The target was an alpha galactosidase C-terminal beta sandwich domain-containing protein from unclassified Planctomycetota.

Target sequence: MPGFYPIGLSNARHYEYAGPGHWNDPDYILIGYVGNARDQKKPGEPTKLTPNEQYSYMSMWCLMAAPLFFSGDMRFLDDFTLNVLCNAEVIDVDQDPLGKQAKPLVQDDQNLIMAKPLADGSIAVGLFNLAEMPREISVDWSLLGLQGKHRIRDLWRQKDLGTFESRFSTTLPRHGVTMIRLYPVR

Starting minibinder: MKRFGAFNARTTVEEASETHVRVTIDMFDRRTGRLKQRLIFLNPKEGYSEARADRVIERVAAR

All structures here were modelled, and every effect on binding is a prediction drawn from them rather than a measurement.

## Mutant 1: G47L

G47L, in a binder loop, reduced predicted binding. The glycine had grazed target D73 and R75, whereas the leucine lay against target Q40. Binder L42 and N43 lost their hydrogen bonds to the target backbone at G72 and M74, suggesting that the loop needed glycine's flexibility to seat the neighbouring strand.

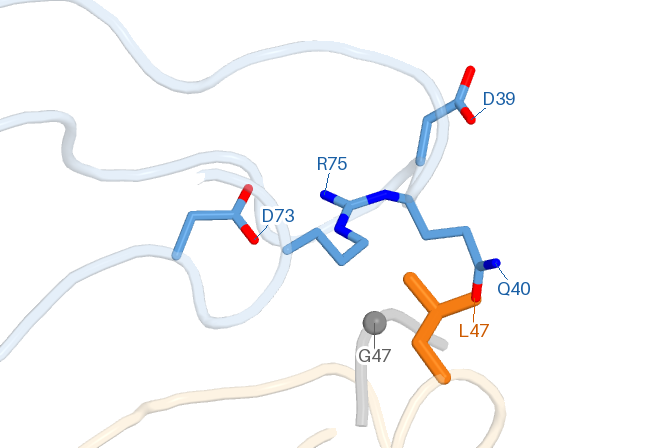
G47L, with the old side chain in gray, the new one in orange, and target D39, Q40, D73 and R75 in blue. Throughout, dashed lines are the polar contacts of just the one model drawn; the description keeps to bonds found in a majority of the models.

## Mutant 2: T19S and L35H

With the loop substitutions T19S and L35H, predicted affinity fell sharply. Binder T19 had rested against target Q40, and binder L35 had only brushed target Q95. The mutant could not be placed reliably on the target, and those modest contacts did not explain so large a loss.

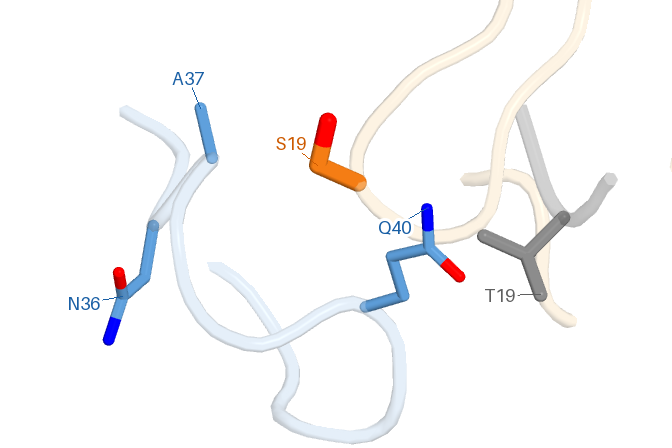
T19S, overlaid on the parent pose, near target N36, A37 and Q40.

## Mutant 3: I40L

I40L, in the binder's fourth strand, left predicted binding essentially unchanged and was not kept. Where isoleucine had made only glancing contact, leucine packed against target W23 and F69 and formed a backbone hydrogen bond with F70. Binder L42 lost its backbone bond to target G72, so gain and loss may have cancelled.

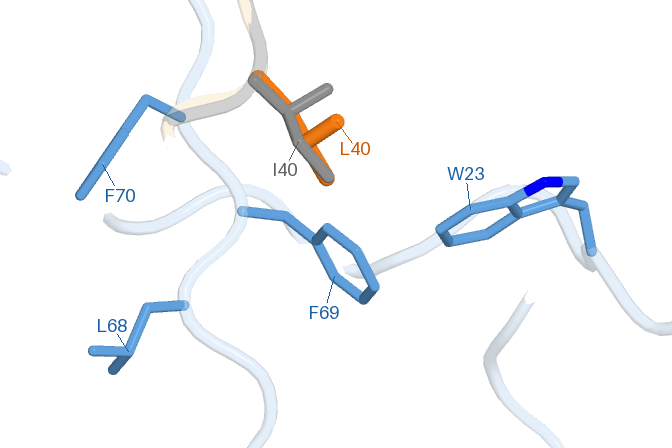
I40L beside target W23, L68, F69 and F70.

## Mutant 4: N43Y and R52Y

Combining N43Y in the fourth strand with R52Y in the helix greatly reduced predicted binding, and no dependable pose emerged. Binder N43 had touched target D73 and M74 and hydrogen-bonded to the M74 backbone, while binder R52 had lain against the like-charged target R75. Aromatic rings may have crowded this target loop, though neither substitution was tested alone.

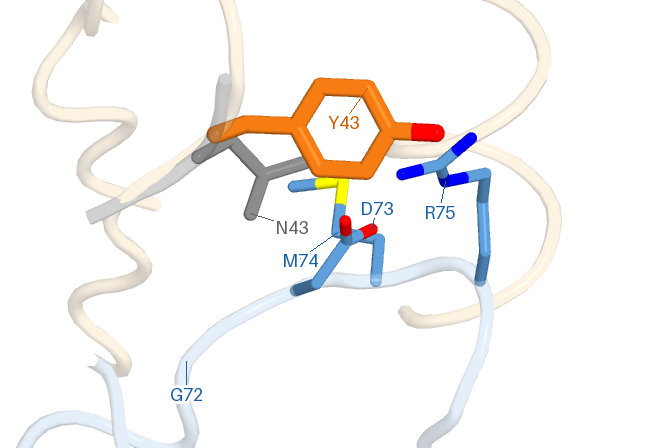
N43Y, overlaid on the parent pose, with target G72, D73, M74 and R75.

## Mutant 5: I25V and L35S

After I25V and L35S, predicted affinity fell steeply, leaving the binder's placement uncertain. Binder I25, in the third strand, had only skimmed target M74, as binder L35 had target Q95. Both mutants that made position 35 polar fared badly, hinting at a structural role for the leucine, but each carried a second substitution.

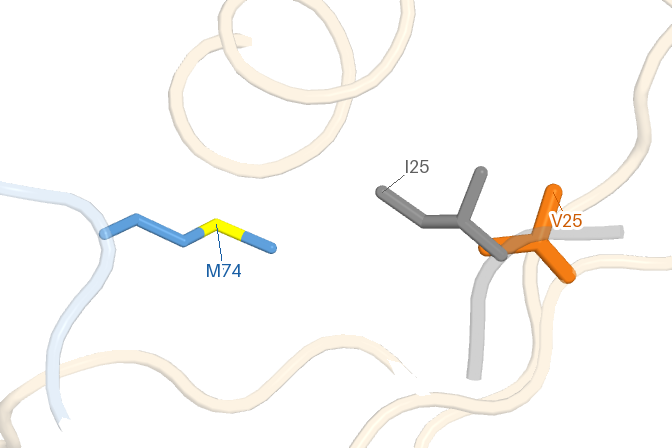
I25V, overlaid on the parent pose, near target M74.

## Mutant 6: R59Y

R59Y, in the binder helix, improved predicted binding and became the parent sequence. Arginine had formed a salt bridge with target D79, bonded to the L77 backbone and touched L82. Tyrosine lay across target L82, N83 and C86 and hydrogen-bonded to N83.

The fourth strand also adjusted: the backbones of binder R38 and I40 gained bonds to target Q95 and L68, while binder L42 lost its bond to target G72. The benefit may have come from the ring covering the target helix, the reseated strand, or both.

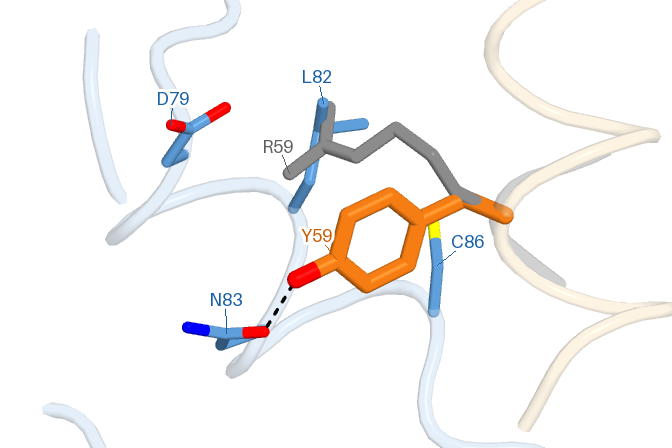
R59Y, with the old binder overlaid on the new pose, beside target D79, L82, N83 and C86.

## Mutant 7: H20Q and L39W

H20Q together with L39W reduced predicted binding. Binder H20 had packed against target Q40, which glutamine scarcely reached. Tryptophan met the same hydrophobic target residues as leucine, L68, F70 and I91, so its bulk brought no new partners. Either substitution could have been responsible.

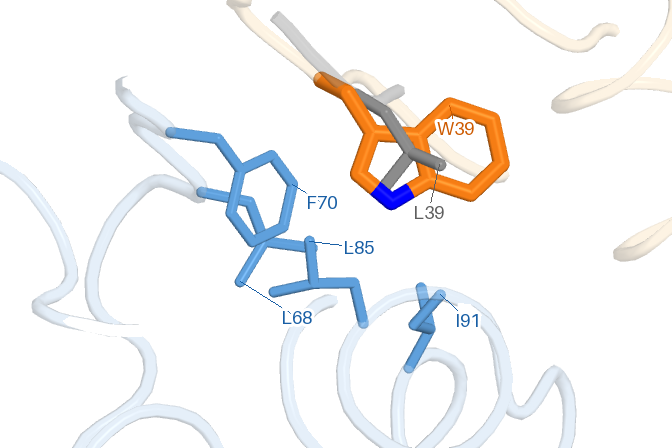
L39W among target L68, F70, L85 and I91.

## Mutant 8: Q37H, L39F and V60L

With Q37H, L39F and V60L, predicted binding was about the same, and the parent sequence stayed. Histidine preserved glutamine's packing against target A88 and I91 and its hydrogen bond to D92, though not the bond to the A88 backbone. Binder F39 occupied leucine's hydrophobic patch, and binder L60 still touched target C86 but no longer A88. The largely conserved contacts fitted the neutral result.

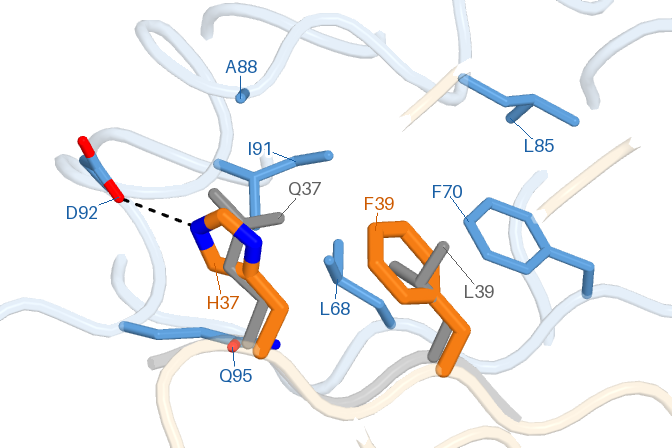
Q37H and L39F with target L68, F70, A88, I91 and D92.

## Mutant 9: L39V and L42M

L39V and L42M, both in the fourth strand, made predicted affinity fall sharply, with no trustworthy pose. Binder L39 had covered target L68, F70 and I91, while binder L42 had packed against target Y28 and A37 and paired with the F70 backbone. Valine may have been too short, or methionine too flexible, to hold the strand in place.

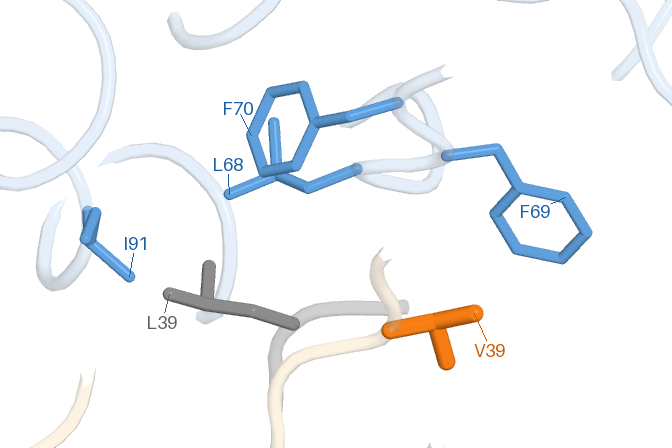
L39V, overlaid on the parent pose, with target L68, F69, F70 and I91.

## Mutant 10: F41V and R63Q

Predicted binding was reduced by F41V and R63Q. Valine still touched target F70 and M74, but offered less hydrophobic surface than phenylalanine. Binder R63 had contacted only target Q158, whereas glutamine also reached C86, N87 and A88. Binder Y59 lost its hydrogen bond to target N83. That loss or the missing ring may have outweighed the added polar contacts.

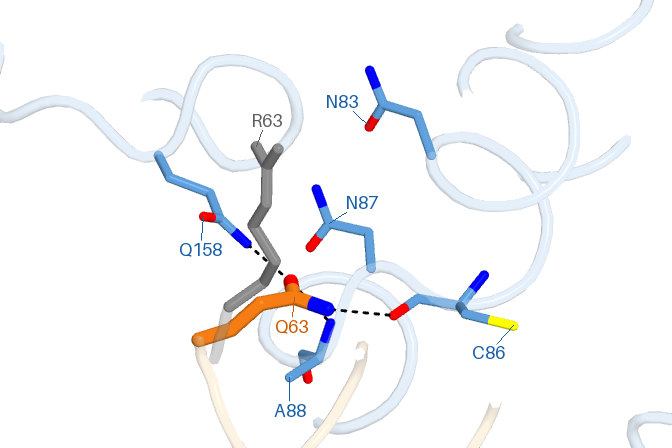
R63Q near target N83, C86, N87, A88 and Q158.

## Mutant 11: I40T and R63I

Predicted affinity rose with I40T and R63I, and both entered the parent sequence. Threonine kept isoleucine's backbone bonds to target L68 and F70 and its packing against F69. Binder I63 gave up arginine's contact with target Q158 and found no stable partner, while binder Y59 switched its hydrogen bond from target N83 to D79. These contacts did not clearly explain the gain.

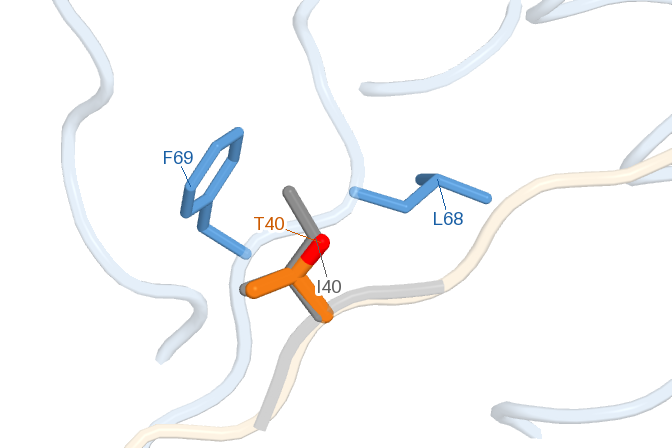
I40T beside target L68 and F69.

## Mutant 12: Y59R

The reversion Y59R greatly reduced predicted binding. Like tyrosine, arginine packed against target L82 and C86, and it replaced the hydrogen bond to D79 with a salt bridge and bonds to the D79 backbone and N83. The direction agreed with mutant 6, but the richer polar contacts gave no reason for the drop.

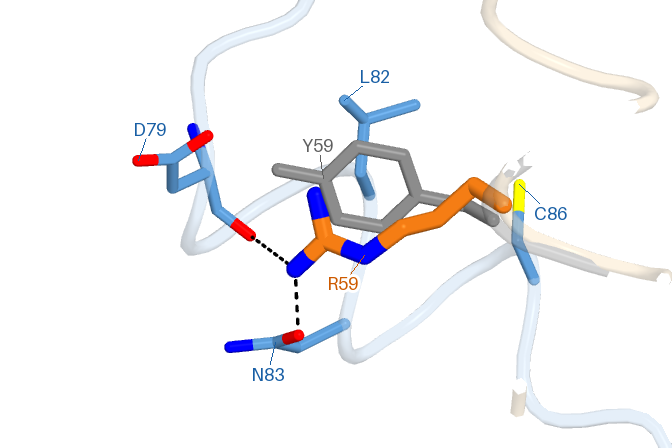
Y59R with target D79, L82, N83 and C86.

## Mutant 13: V23T, L39I and Y59F

For V23T, L39I and Y59F, predicted affinity fell far below that of the parent sequence. Binder T23 still met target M74, and binder I39 still met target F70 and I91. Phenylalanine stayed on the target helix but lacked the hydroxyl that had bonded to D79. That missing bond, a polar threonine beside methionine, or altered branching at position 39 could each have contributed.

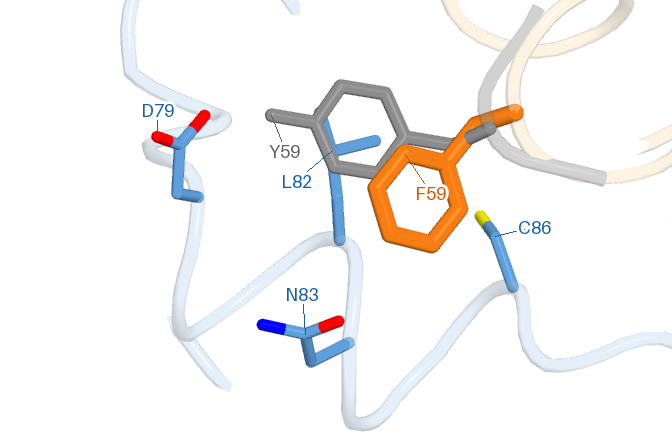
Y59F against target D79, L82, N83 and C86.

## Mutant 14: V23M, L42H and E46Y

V23M, L42H and E46Y reduced predicted binding severely, and the complex could not be modelled with confidence. In the parent sequence, V23 had touched target M74, L42 had packed against target Y28 and A37, and E46 had formed a salt bridge with target R75. Losing that charge pair may have mattered, as may replacing binder L42, which mutant 9 had also changed.

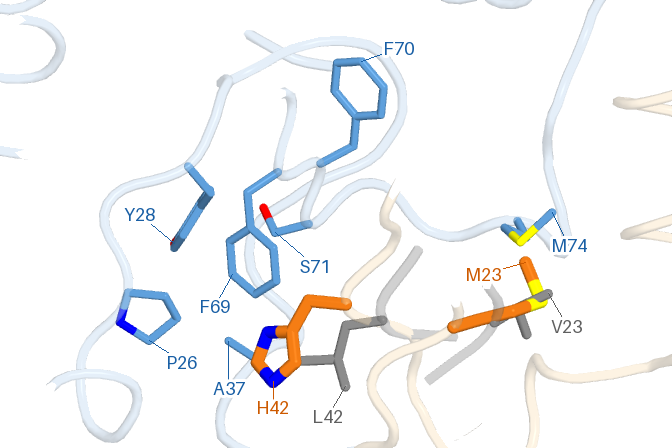
L42H and V23M, overlaid on the parent pose, near target Y28, A37, F70 and M74.

## Mutant 15: N43T and Y59R

N43T with Y59R improved predicted binding, and both were carried forward. Threonine kept asparagine's contacts with target M74 and added a hydrogen bond to the G72 backbone, with which binder L42 also paired again. Replacing tyrosine, binder R59 formed a salt bridge with target D79 and a hydrogen bond to N83.

Because Y59R alone had done so badly in the same parent sequence, the rescue could be assigned to N43T. Threonine suits strands and probably secured this one against the target loop.

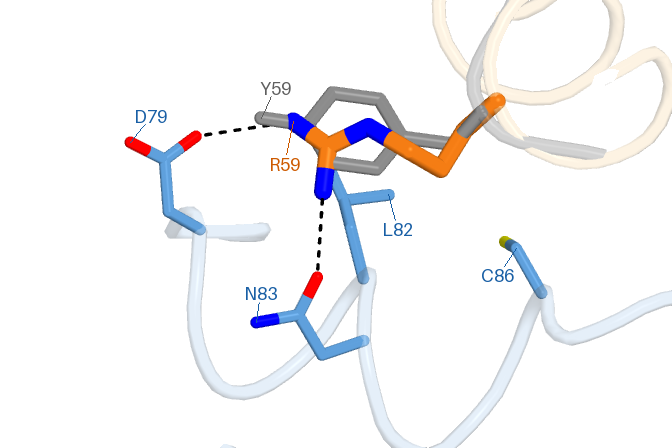
Y59R alongside target D79, L82, N83 and C86.

## Mutant 16: Q37E and R38Q

When Q37E and R38Q were introduced, predicted affinity fell. Binder Q37 had touched target I91 and hydrogen-bonded to D92, and the backbone of binder R38 had bonded to target Q95. The mutant adopted a different pose, with E37 contacting target T50, P51, N52 and R174, and Q38 bonding to target N52 and R157. Repulsion between the new glutamate and target D92 may have disfavoured the original site.

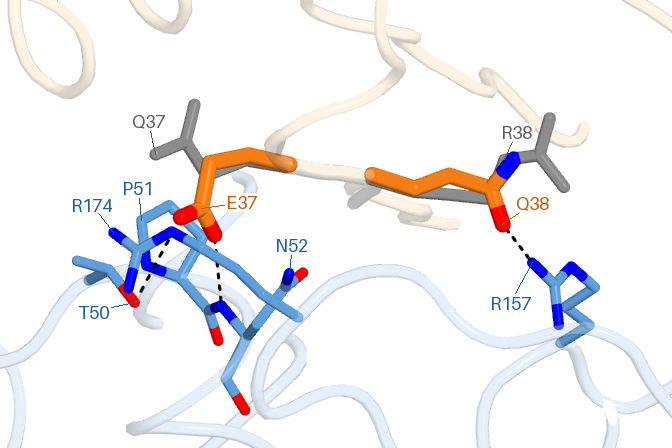
Q37E and R38Q, with the old binder overlaid on the new pose, near target T50, P51, N52, R157 and R174.

## Mutant 17: R22E, Q37Y and R52A

R22E, Q37Y and R52A improved predicted binding and gave a new parent sequence. Glutamate hydrogen-bonded to target Y28, which arginine had hardly reached. Tyrosine kept glutamine's contacts with target I91 and D92 and added packing against D92, with which binder K36 regained a salt bridge. Alanine stayed against target M74 but no longer touched R75, plausibly easing repulsion between arginines. The individual contributions were not separated.

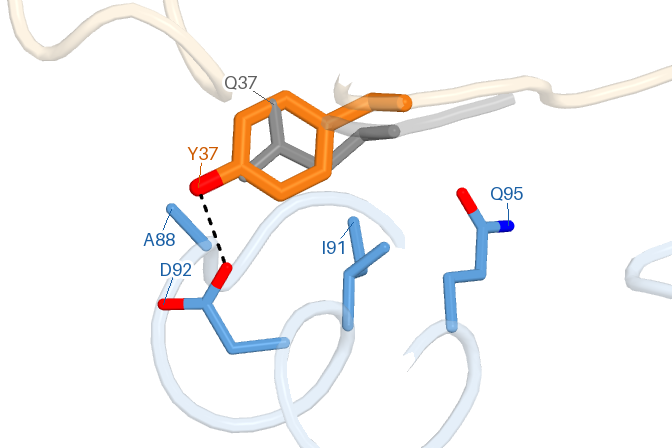
Q37Y beside target A88, I91, D92 and Q95.

## Mutant 18: A53M and V60Y

With the helix substitutions A53M and V60Y, predicted binding was greatly reduced. Binder A53 had grazed target M74, and binder V60 had sat against target C86 and I91. The pose changed, leaving methionine without a steady partner and tyrosine against target T50. The larger side chains probably did not fit the original interface.

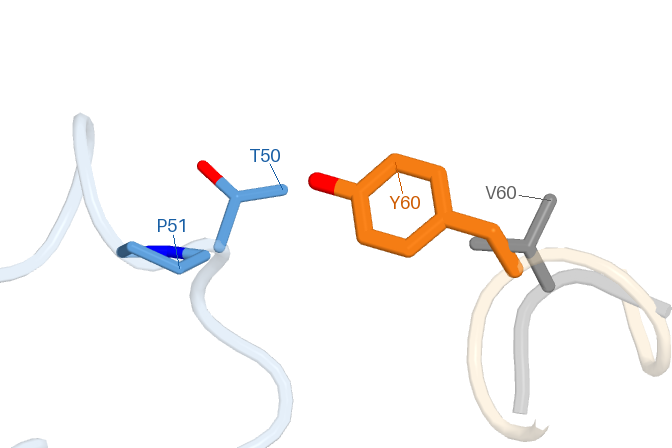
V60Y, with the old binder overlaid on the new pose, near target T50 and P51.

## What the predictions favoured

Mutant 17 was the best design, with a confidently modelled interface and predicted binding greatly improved over the start. It carried R22E, Q37Y, I40T, N43T, R52A and R63I, with position 59 back at arginine.

Final sequence: MKRFGAFNARTTVEEASETHVEVTIDMFDRRTGRLKYRLTFLTPKEGYSEAAADRVIERVAAI

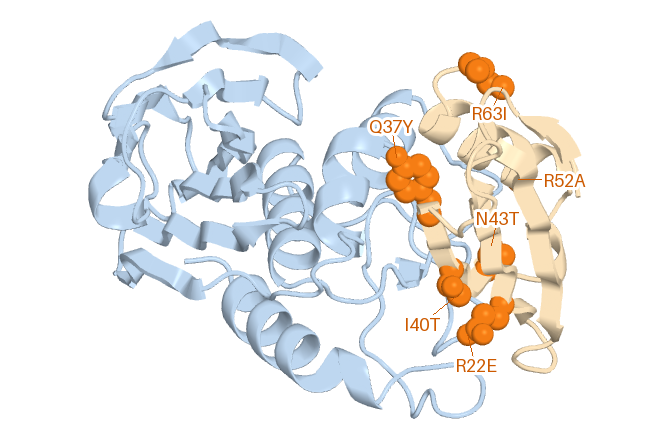
The final complex, with the target in pale blue, the binder in pale orange and side chains that differ from the start as orange spheres.

The predictions favoured a binder strand whose residues 40, 42 and 43 hydrogen-bonded along the target backbone at L68, F70, G72 and M74, with threonine at 43 the best-supported choice. Hydrophobic side chains accompanied that pairing: binder L39 on target F70 and I91, binder F41 on target F70 and M74, and binder L42 on target Y28. Phenylalanine appeared tolerable at 39. At the edges, binder E22 offered a hydrogen bond to target Y28, while binder K36 and an uncharged hydrogen-bonding residue at 37 suited target D92.

On the binder helix, the best model placed small hydrophobic residues at 52, 56 and 60 against target M74, C86 and I91. Position 59 favoured a side chain that covered target L82 and C86 and bonded to D79 or N83: tyrosine was preferred alongside binder N43, while arginine worked with T43.

The predictions argued against replacing binder G47 with leucine. On the weaker evidence of combined substitutions, they also disfavoured an acid at binder position 37, polar residues at 35, smaller side chains at 39 or 41, replacement of L42, and bulky residues at 43, 52, 53 or 60.